Biochemist: What stands out on this surface is an aspartate, an acidic residue beside a mostly greasy patch of isoleucines, alanines and a methionine. The target is an Asp23/Gls24 family envelope stress response protein from Anaerococcus, and the binder is a nanobody.

Target sequence: MSGSFINGSVKIADEILDQIAVAAASDVYGVYCEDNQDKSFRLHKRNSKSKVKKHGENLHFTLDVNFDRNINVRKTVKKIQENVKNIVENMTGISVTRVDVNVGNLEI

Starting nanobody: QVQLVESGGGLVQAGGSLRLSCAASGSSRIFGLFGWYRQAPGKQRELVAAILSNGSTLYADSVKGRFTLSRDNAKNTVYLQMNSLKPEDTAVYYCNVARRNGYWGQGTQVTVSS

Co-folded model of the target and the binder:
């Protein structure tokens, strides 16, 4: 199921890349993991998840996250994208060229 | 430049434990985007454990539950506690900070006999 990515002499499993991405996203203010406190607020996916894919020599991530109430969605998505890119590139040396963010708990 | 020295490796029987140390001179990089890597003979070096700038720790599935990363700020040292060791954990272990991929120390050999 899981693949791996190589940068020079370093092999990094997809599950580690996904764990890094989730941790980086969760580090952004107003972004959270599972919470049981408000069922009506949580009609969507409750857990942050990441799916990494190789695209050429680059990484693309698709993240499923939840936001706190009254958070600026556009700014927070941008911070997630920046933080995931920065942390993954710093840890691995592999370029991240796309981070797609799905917000599962937005009340429209 | 930060100098990183790995130590604590050795020969151990399967099921045993070892604690690896990574000591750094200077302060600025060991606590942010730090990772432990290993390389078995004939294989590529792989990331096995990492600590993020927010203090979160991450582990490869092959070591999760058995390895624990910790740090001692007073000693400027990071540790990898390796429990329930298996022969497939046999490798040279390296520590590295972010943005130094390509610049590796001597590492510390871990050999797990069956």
């Amino acid at each position: 199921m899981s693949g791996s990515f190589i940068n020079g002499s370093v092999k990094i499993a997809d599950e580690i890349l996904d764990q890094i991405a989730v941790a980086a996203a969760s580090d952004v203010y107003g972004v959270y993991c599972e919470d049981n406190q408000d069922k009506s607020f949580r009609l969507h996916k409750r857990n942050s998840k990441s799916k990494v894919k190789k695209h050429g020599e680059n990484l693309h991530f698709t993240l499923d996250v939840n936001f706190d109430r009254n958070i600026n969605v556009r700014k927070t998505v941008k911070k997630i994208q920046e933080n995931v890119k920065n942390i993954v590139e710093n840890m691995t040396g592999i370029s991240v060229t796309r981070v797609d963010v799905n917000v599962g708990n937005l009340e429209i | 430049q930060v100098q990183l020295v790995e130590s604590g490796g050795g020969l151990v029987q399967a099921g045993g434990s070892l604690r690896l140390s990574c000591a750094a001179s200077g302060s600025s990089r060991i606590f942010g985007l730090f990772g432990w890597y290993r390389q078995a003979p004939g294989k590529q070096r792989e990331l096995v454990a990492a600590i993020l700038s927010n203090g979160s720790t991450l582990y490869a599935d092959s070591v999760k539950g058995r390895f624990t990363l910790s740090r001692d700020n007073a000693k400027n040292t990071v540790y990898l506690q390796m429990n329930s060791l298996k022969p497939e954990d046999t490798a040279v272990y390296y520590c590295n900070v972010a943005r130094r991929n390509g610049y590796w120390g001597q590492g510390t050999q871990v050999t797990v006999s069956s």

Structural biologist: That aspartate is Asp27, and the greasy neighbors include Ile16, Ile20, Ala23, Ala24, Ile87 and Met91. Numbering is sequential along each chain. The structures and verdicts discussed here all come from a model's predictions; none was measured at the bench. For the starting nanobody, the model settles on no interface, so its contacts can't be described.

Biochemist: The first step makes four changes: L33P in CDR1, S56T in CDR2, and R100G and G102S in CDR3. How does it fare?

Structural biologist: It is a large predicted gain, and all four changes carry forward. An interface now appears, with the binder's Pro33 against Met91, Thr56 lightly touching Ala23 and Ser102 near Phe5. Gly100 has no lasting contact. A greasy proline plausibly suits Met91, but the four changes can't be credited separately.

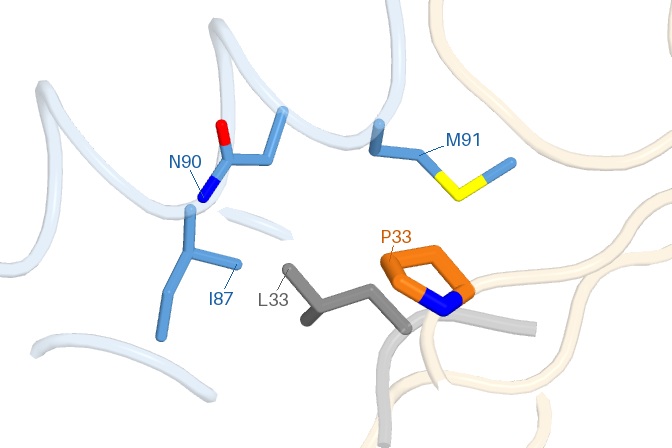
Close-up of L33P near the target's Ile87, Asn90 and Met91, with the old side chain gray, the new one orange and the target's residues blue. Throughout, dashed lines are the polar contacts of just the one model drawn; a bond that most other predictions lack is treated as absent in the text.

Biochemist: Next come T56Q, L58D and Y59N in CDR2, with Y103A in CDR3. Leu58 rests on Gln19 and Ile20, and Tyr59's backbone hydrogen-bonds to Gln19.

Structural biologist: A large predicted loss, so the running best stays. The model no longer finds a settled interface, and the light contacts of Thr56 with Ala23 and Tyr103 with Ser4 go too. One likely problem is L58D, which puts a negative charge where a greasy side chain had covered Ile20.

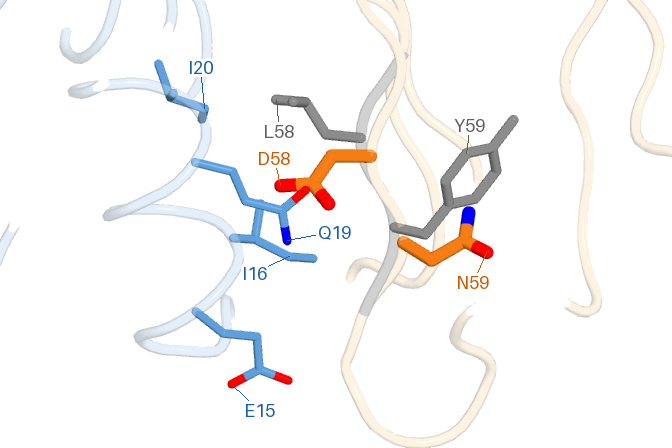
Close-up of L58D and Y59N, laid onto the earlier design's pose, near Glu15, Ile16, Gln19 and Ile20.

Biochemist: What about F34I in CDR1 with L52I and L58F in CDR2? All three keep the side chains greasy.

Structural biologist: Still a predicted loss, and none is kept. Phe58 holds Gln19 and Ile20 and adds Ala23, while Ile34 touches Met91 as lightly as Phe34 did. But Ile52 moves from Met91 to Ile87, and the backbone-to-backbone hydrogen bond between the binder's Arg99 and Met91 disappears. Losing hold of Met91 may be the cost, though the changes came together.

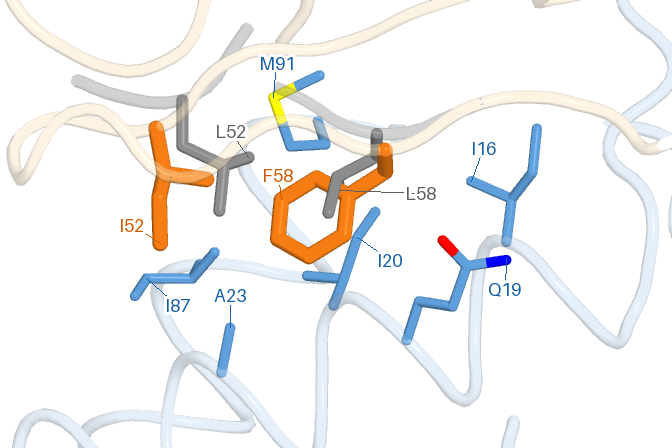
Close-up of L58F and L52I near Ile16, Gln19, Ile20, Ala23, Ile87 and Met91.

Biochemist: The following step combines P33L and G35K in CDR1 with A50G and L58F in CDR2. Pro33 and Ala50 both rest on Met91; Gly35 has no steady partner.

Structural biologist: This one is a large predicted loss, and the running best is unchanged. No settled interface remains. Glycine at 50 has no side chain to offer Met91, which may contribute, but the step doesn't separate that from the other three changes.

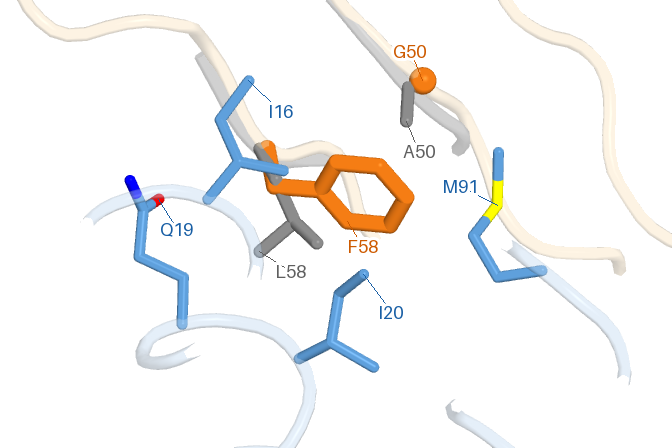
Close-up of L58F and A50G, laid onto the earlier design's pose, near Ile16, Gln19, Ile20 and Met91.

Biochemist: Now a single change, L58I in CDR2. Does the shape of a greasy side chain matter here?

Structural biologist: Apparently so: it brings a predicted gain and is carried forward. Ile58 keeps Gln19 and Ile20 and adds Ile16, while Leu52 also reaches Ile20. Pro33 loses its contact with Met91, yet the balance is favorable. The likely reason is broader greasy contact along this helix.

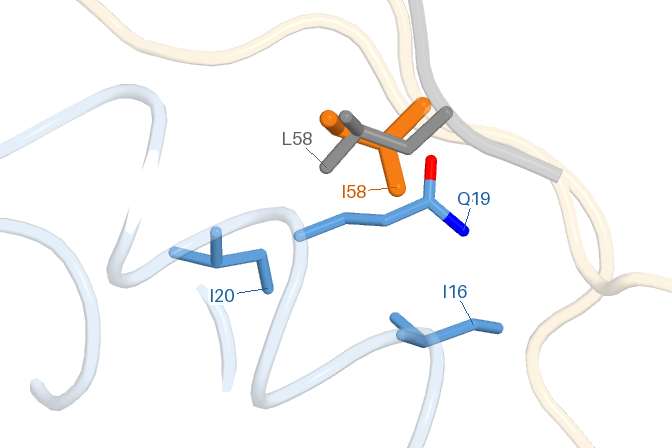
Close-up of L58I near Ile16, Gln19 and Ile20.

Biochemist: With Ile58 in the running best, consider F34Y in CDR1, L52S in CDR2 and R99N in CDR3. Leu52 sits on Ile20 and Met91, and Arg99 holds Met91 backbone to backbone.

Structural biologist: Here the model gives a large predicted loss, and nothing is kept. Phe34's light touch on Met91 vanishes along with the rest of the settled interface. Small, polar Ser52 is a poor substitute for leucine on a greasy surface, which may be part of the reason.

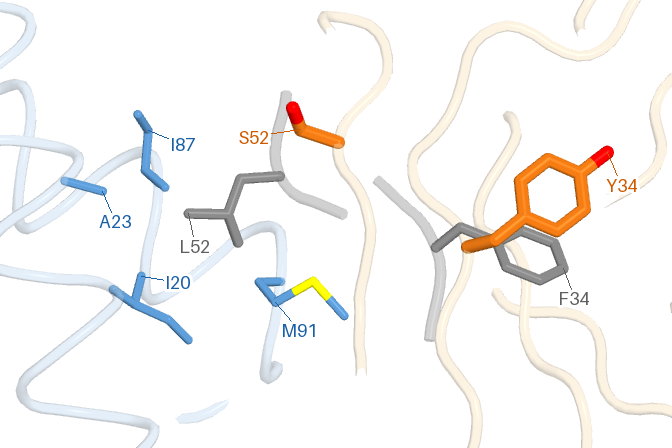
Close-up of L52S and F34Y, laid onto the earlier design's pose, near Ile20, Ala23, Ile87 and Met91.

Biochemist: A milder relative follows: F34Y again, with L52I and R99K.

Structural biologist: That is also a large predicted loss, so the running best stands. Tyr34 still brushes Met91, and Pro33 regains its contact there. Ile52, however, trades Ile20 and Met91 for Ala23 and Ile87, and Lys99 lacks Arg99's backbone bond to Met91. These shifts fit a loss, but don't fully explain its size.

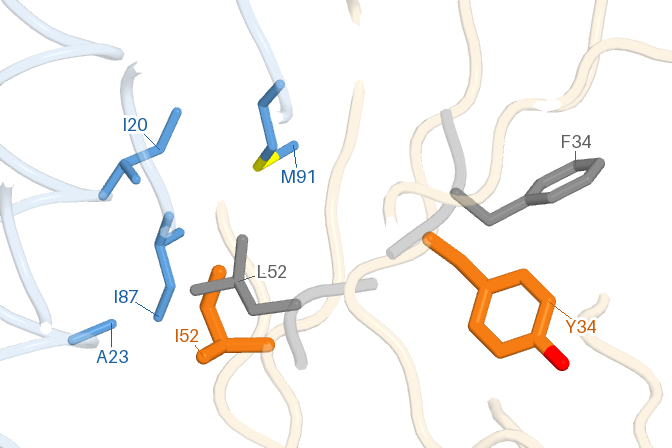
Close-up of L52I and F34Y near Ile20, Ala23, Ile87 and Met91.

Biochemist: What if position 52 becomes much larger? This step pairs L52W with three CDR3 changes: A98S, S102V and Y103E.

Structural biologist: The result is a predicted loss, and none of the four is adopted. Trp52 spans Ile20, Ala23, Asp27 and Met91, Pro33 gains Ile87 and Met91, and Ser98's backbone bonds to Asn90. But the pose shifts: Leu47 loses Lys11 and Ile16, Thr56 loses Ala23, and positions 102 and 103 lose their contacts with the Ser4 to Ile6 stretch. The wide indole may need room that costs contacts elsewhere.

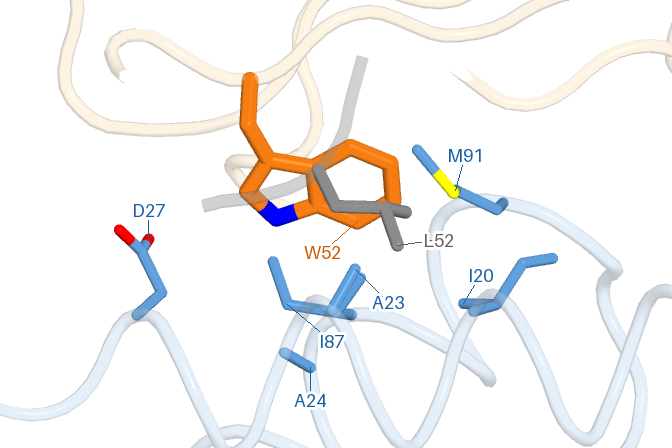
Close-up of L52W, with the old binder laid onto the new pose, near Ile20, Ala23, Ala24, Asp27, Ile87 and Met91.

Biochemist: The next step is F34L and G35R in CDR1, plus S53N in CDR2.

Structural biologist: Despite some new contacts, it is a large predicted loss, and the running best stays. Arg35 packs on Met91 and its side chain hydrogen-bonds to that residue's backbone; Asn54 bonds to Asp27. Against that, Ala50 leaves Met91, Leu52 leaves Ile20, and Asp61's backbone bond to Glu15 is lost. Bulky Arg35 may displace its neighbors, though Leu34 and Asn53 changed too.

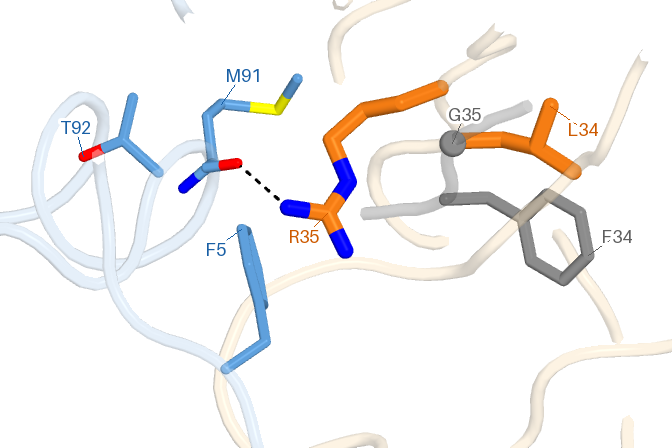
Close-up of G35R and F34L near Phe5, Met91 and Thr92.

Biochemist: Then L52F and N54R in CDR2, with N101G in CDR3. Asn54 already rests on Asp27, and Asn101 has no steady contact.

Structural biologist: A predicted gain this time, and all three carry forward. Phe52 covers Ile20, Ala23, Ala24 and Met91. Arg54 packs on Asp27 and adds a backbone hydrogen bond, while Gly101's backbone bonds to Asn90. The pose shifts, costing some Leu47 and Ala50 contacts but bringing Pro33 onto Ile87 and Met91. Arginine's positive charge plausibly suits Asp27, though the credit is shared.

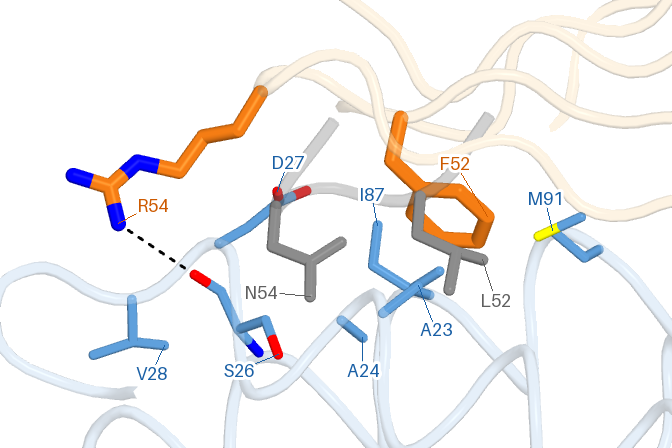
Close-up of L52F and N54R, with the old binder laid onto the new pose, near Ala23, Ala24, Ser26, Asp27, Val28, Ile87 and Met91.

Biochemist: From that running best, try S53K, T56V and I58V in CDR2, and Y103S in CDR3.

Structural biologist: A predicted loss follows, so the four are dropped. Lys53 keeps its backbone bond to Asp27 and packs on it, and Val56 stays on Ala23. Val58 holds Ile16 and Gln19 but lets go of Ile20, perhaps because valine is shorter. Pro33 and Leu47 also lose Met91. Position 103 has no steady contact either way.

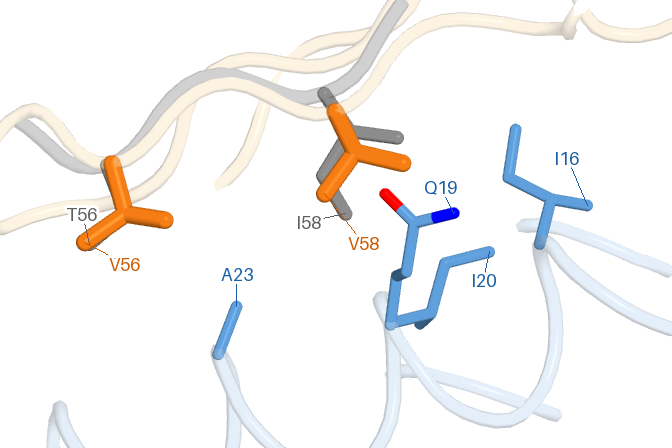
Close-up of I58V and T56V near Ile16, Gln19, Ile20 and Ala23.

Biochemist: F31N in CDR1 stands alone. It swaps a large aromatic for a small polar side chain.

Structural biologist: There is essentially no predicted change, and the running best keeps Phe31. Neither residue has a steady target contact, which probably explains the indifference. Ala98's backbone bond to Asn90 does drop out, without a visible penalty.

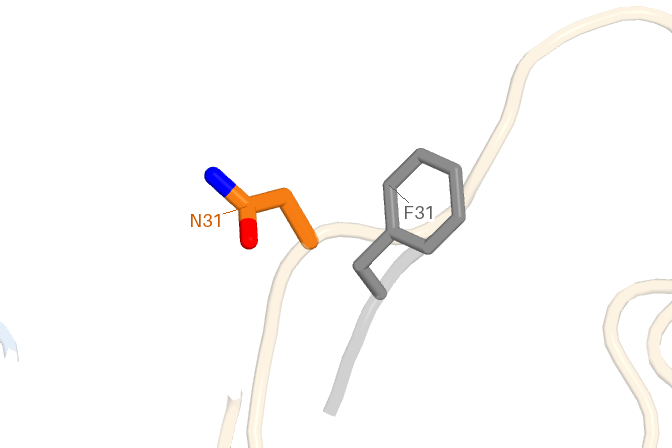
Close-up of F31N, with no target residue near enough to be drawn.

Biochemist: Another single change, G101N, puts asparagine back in CDR3.

Structural biologist: No predicted change again, and Gly101 stays. Both residues use their backbone to bond to Asn90, so the side chain seems to matter little here.

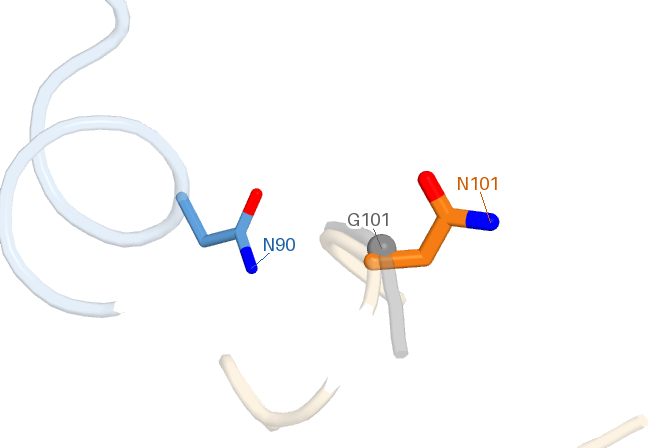
Close-up of G101N near the target's Asn90.

Biochemist: F52L and Y59F in CDR2 are then joined by A98D in CDR3. Ala98 packs on Asn90 and Met91 and bonds to Asn90 through its backbone.

Structural biologist: It is a large predicted loss, and the running best holds. Leu52 keeps only Ala23 of Phe52's four partners. Asp98 still packs on Asn90 but loses Met91 and the backbone bond, and the backbone bonds from Ser53 and Arg54 to Asp27 vanish. Phe59's new backbone bond to Gln19 doesn't compensate. The smaller leucine probably covers less greasy surface, but it didn't act alone.

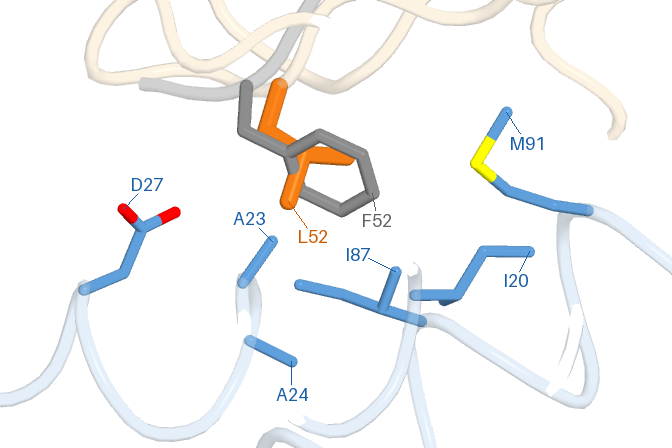
Close-up of F52L near Ile20, Ala23, Ala24, Asp27, Ile87 and Met91.

Biochemist: And Y59L by itself, at the edge of CDR2?

Structural biologist: The prediction doesn't move, and Tyr59 is retained. Both side chains only graze Ile16, so there is little contact to win or lose.

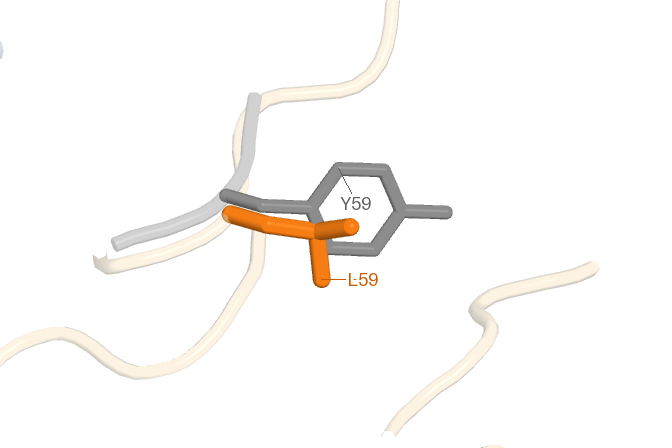
Close-up of Y59L, with no target residue near enough to be drawn.

Biochemist: Next, R54S in CDR2 meets G101T and S102L in CDR3. Ser102's side chain hydrogen-bonds to Asn90's backbone.

Structural biologist: The verdict is a large predicted loss, with nothing carried forward. Ser54 merely grazes Asp27, Thr101 loses the backbone bond to Asn90, and Leu102 packs there without a hydrogen bond. Serine lacks arginine's charge and leucine has no polar group to bond with, so both may contribute.

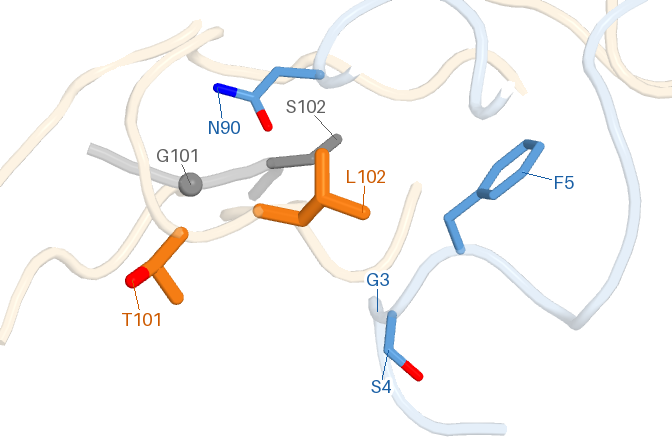
Close-up of S102L and G101T near Gly3, Ser4, Phe5 and Asn90.

Biochemist: S102L also appears with S53K and I58Y. What happens to that combination?

Structural biologist: Another large predicted loss, leaving the running best in place. The settled interface disappears, including Ile58's contacts with Ile16, Gln19 and Ile20. Tyrosine is bulkier and more polar than isoleucine, which may suit that spot poorly, but S102L could equally be involved.

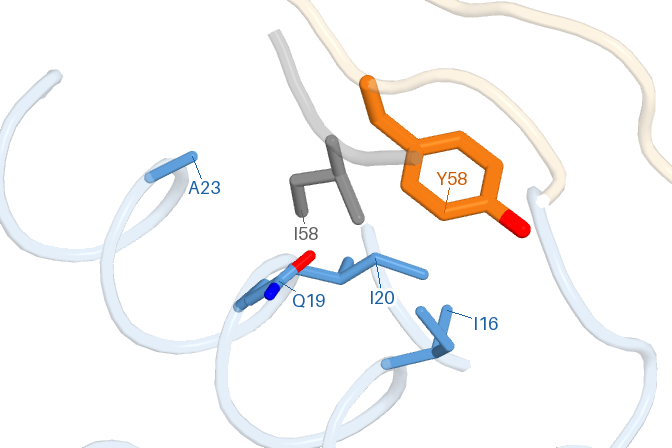
Close-up of I58Y near Ile16, Gln19, Ile20 and Ala23.

Biochemist: So which design finishes as the overall best?

Structural biologist: The one formed by L52F, N54R and N101G on top of the earlier gains. Against the starting nanobody it is a large predicted gain, with a confident modelled interface.

Overall best design: QVQLVESGGGLVQAGGSLRLSCAASGSSRIFGPFGWYRQAPGKQRELVAAIFSRGTTIYADSVKGRFTLSRDNAKNTVYLQMNSLKPEDTAVYYCNVARGGSYWGQGTQVTVSS

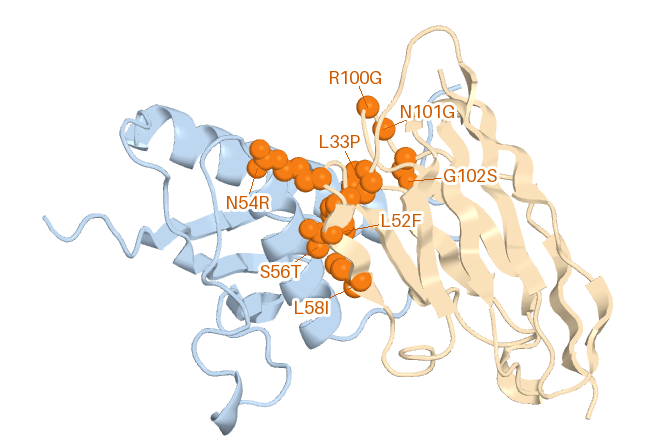
The whole final complex, with the target pale blue, the binder pale orange and the side chains that differ from the start shown as orange spheres.

Biochemist: What, then, does this target want from a binder?

Structural biologist: The predictions favor a greasy core with polar anchors at its edges. At 58, isoleucine over Ile16, Gln19 and Ile20 has the clearest support, because L58I was tested alone. At 52, a broad aromatic such as phenylalanine looks favorable over Ile20, Ala23, Ala24 and Met91; serine, isoleucine, tryptophan and a return to leucine all appeared in losing combinations. Pro33 adds greasy contact with Ile87 and Met91.

Biochemist: And the polar edges?

Structural biologist: Arginine at 54 suits acidic Asp27, and a small, polar serine at 102 suits Asn90's backbone, though both lessons come from combined changes. At 101 the backbone bond matters more than the choice between glycine and asparagine. Positions 31 and 59 tolerate the single swaps tried. The predictions advise against a charge at 58, bulky charged residues at 35, and leucine at 102, with the last two less certain because other changes came along.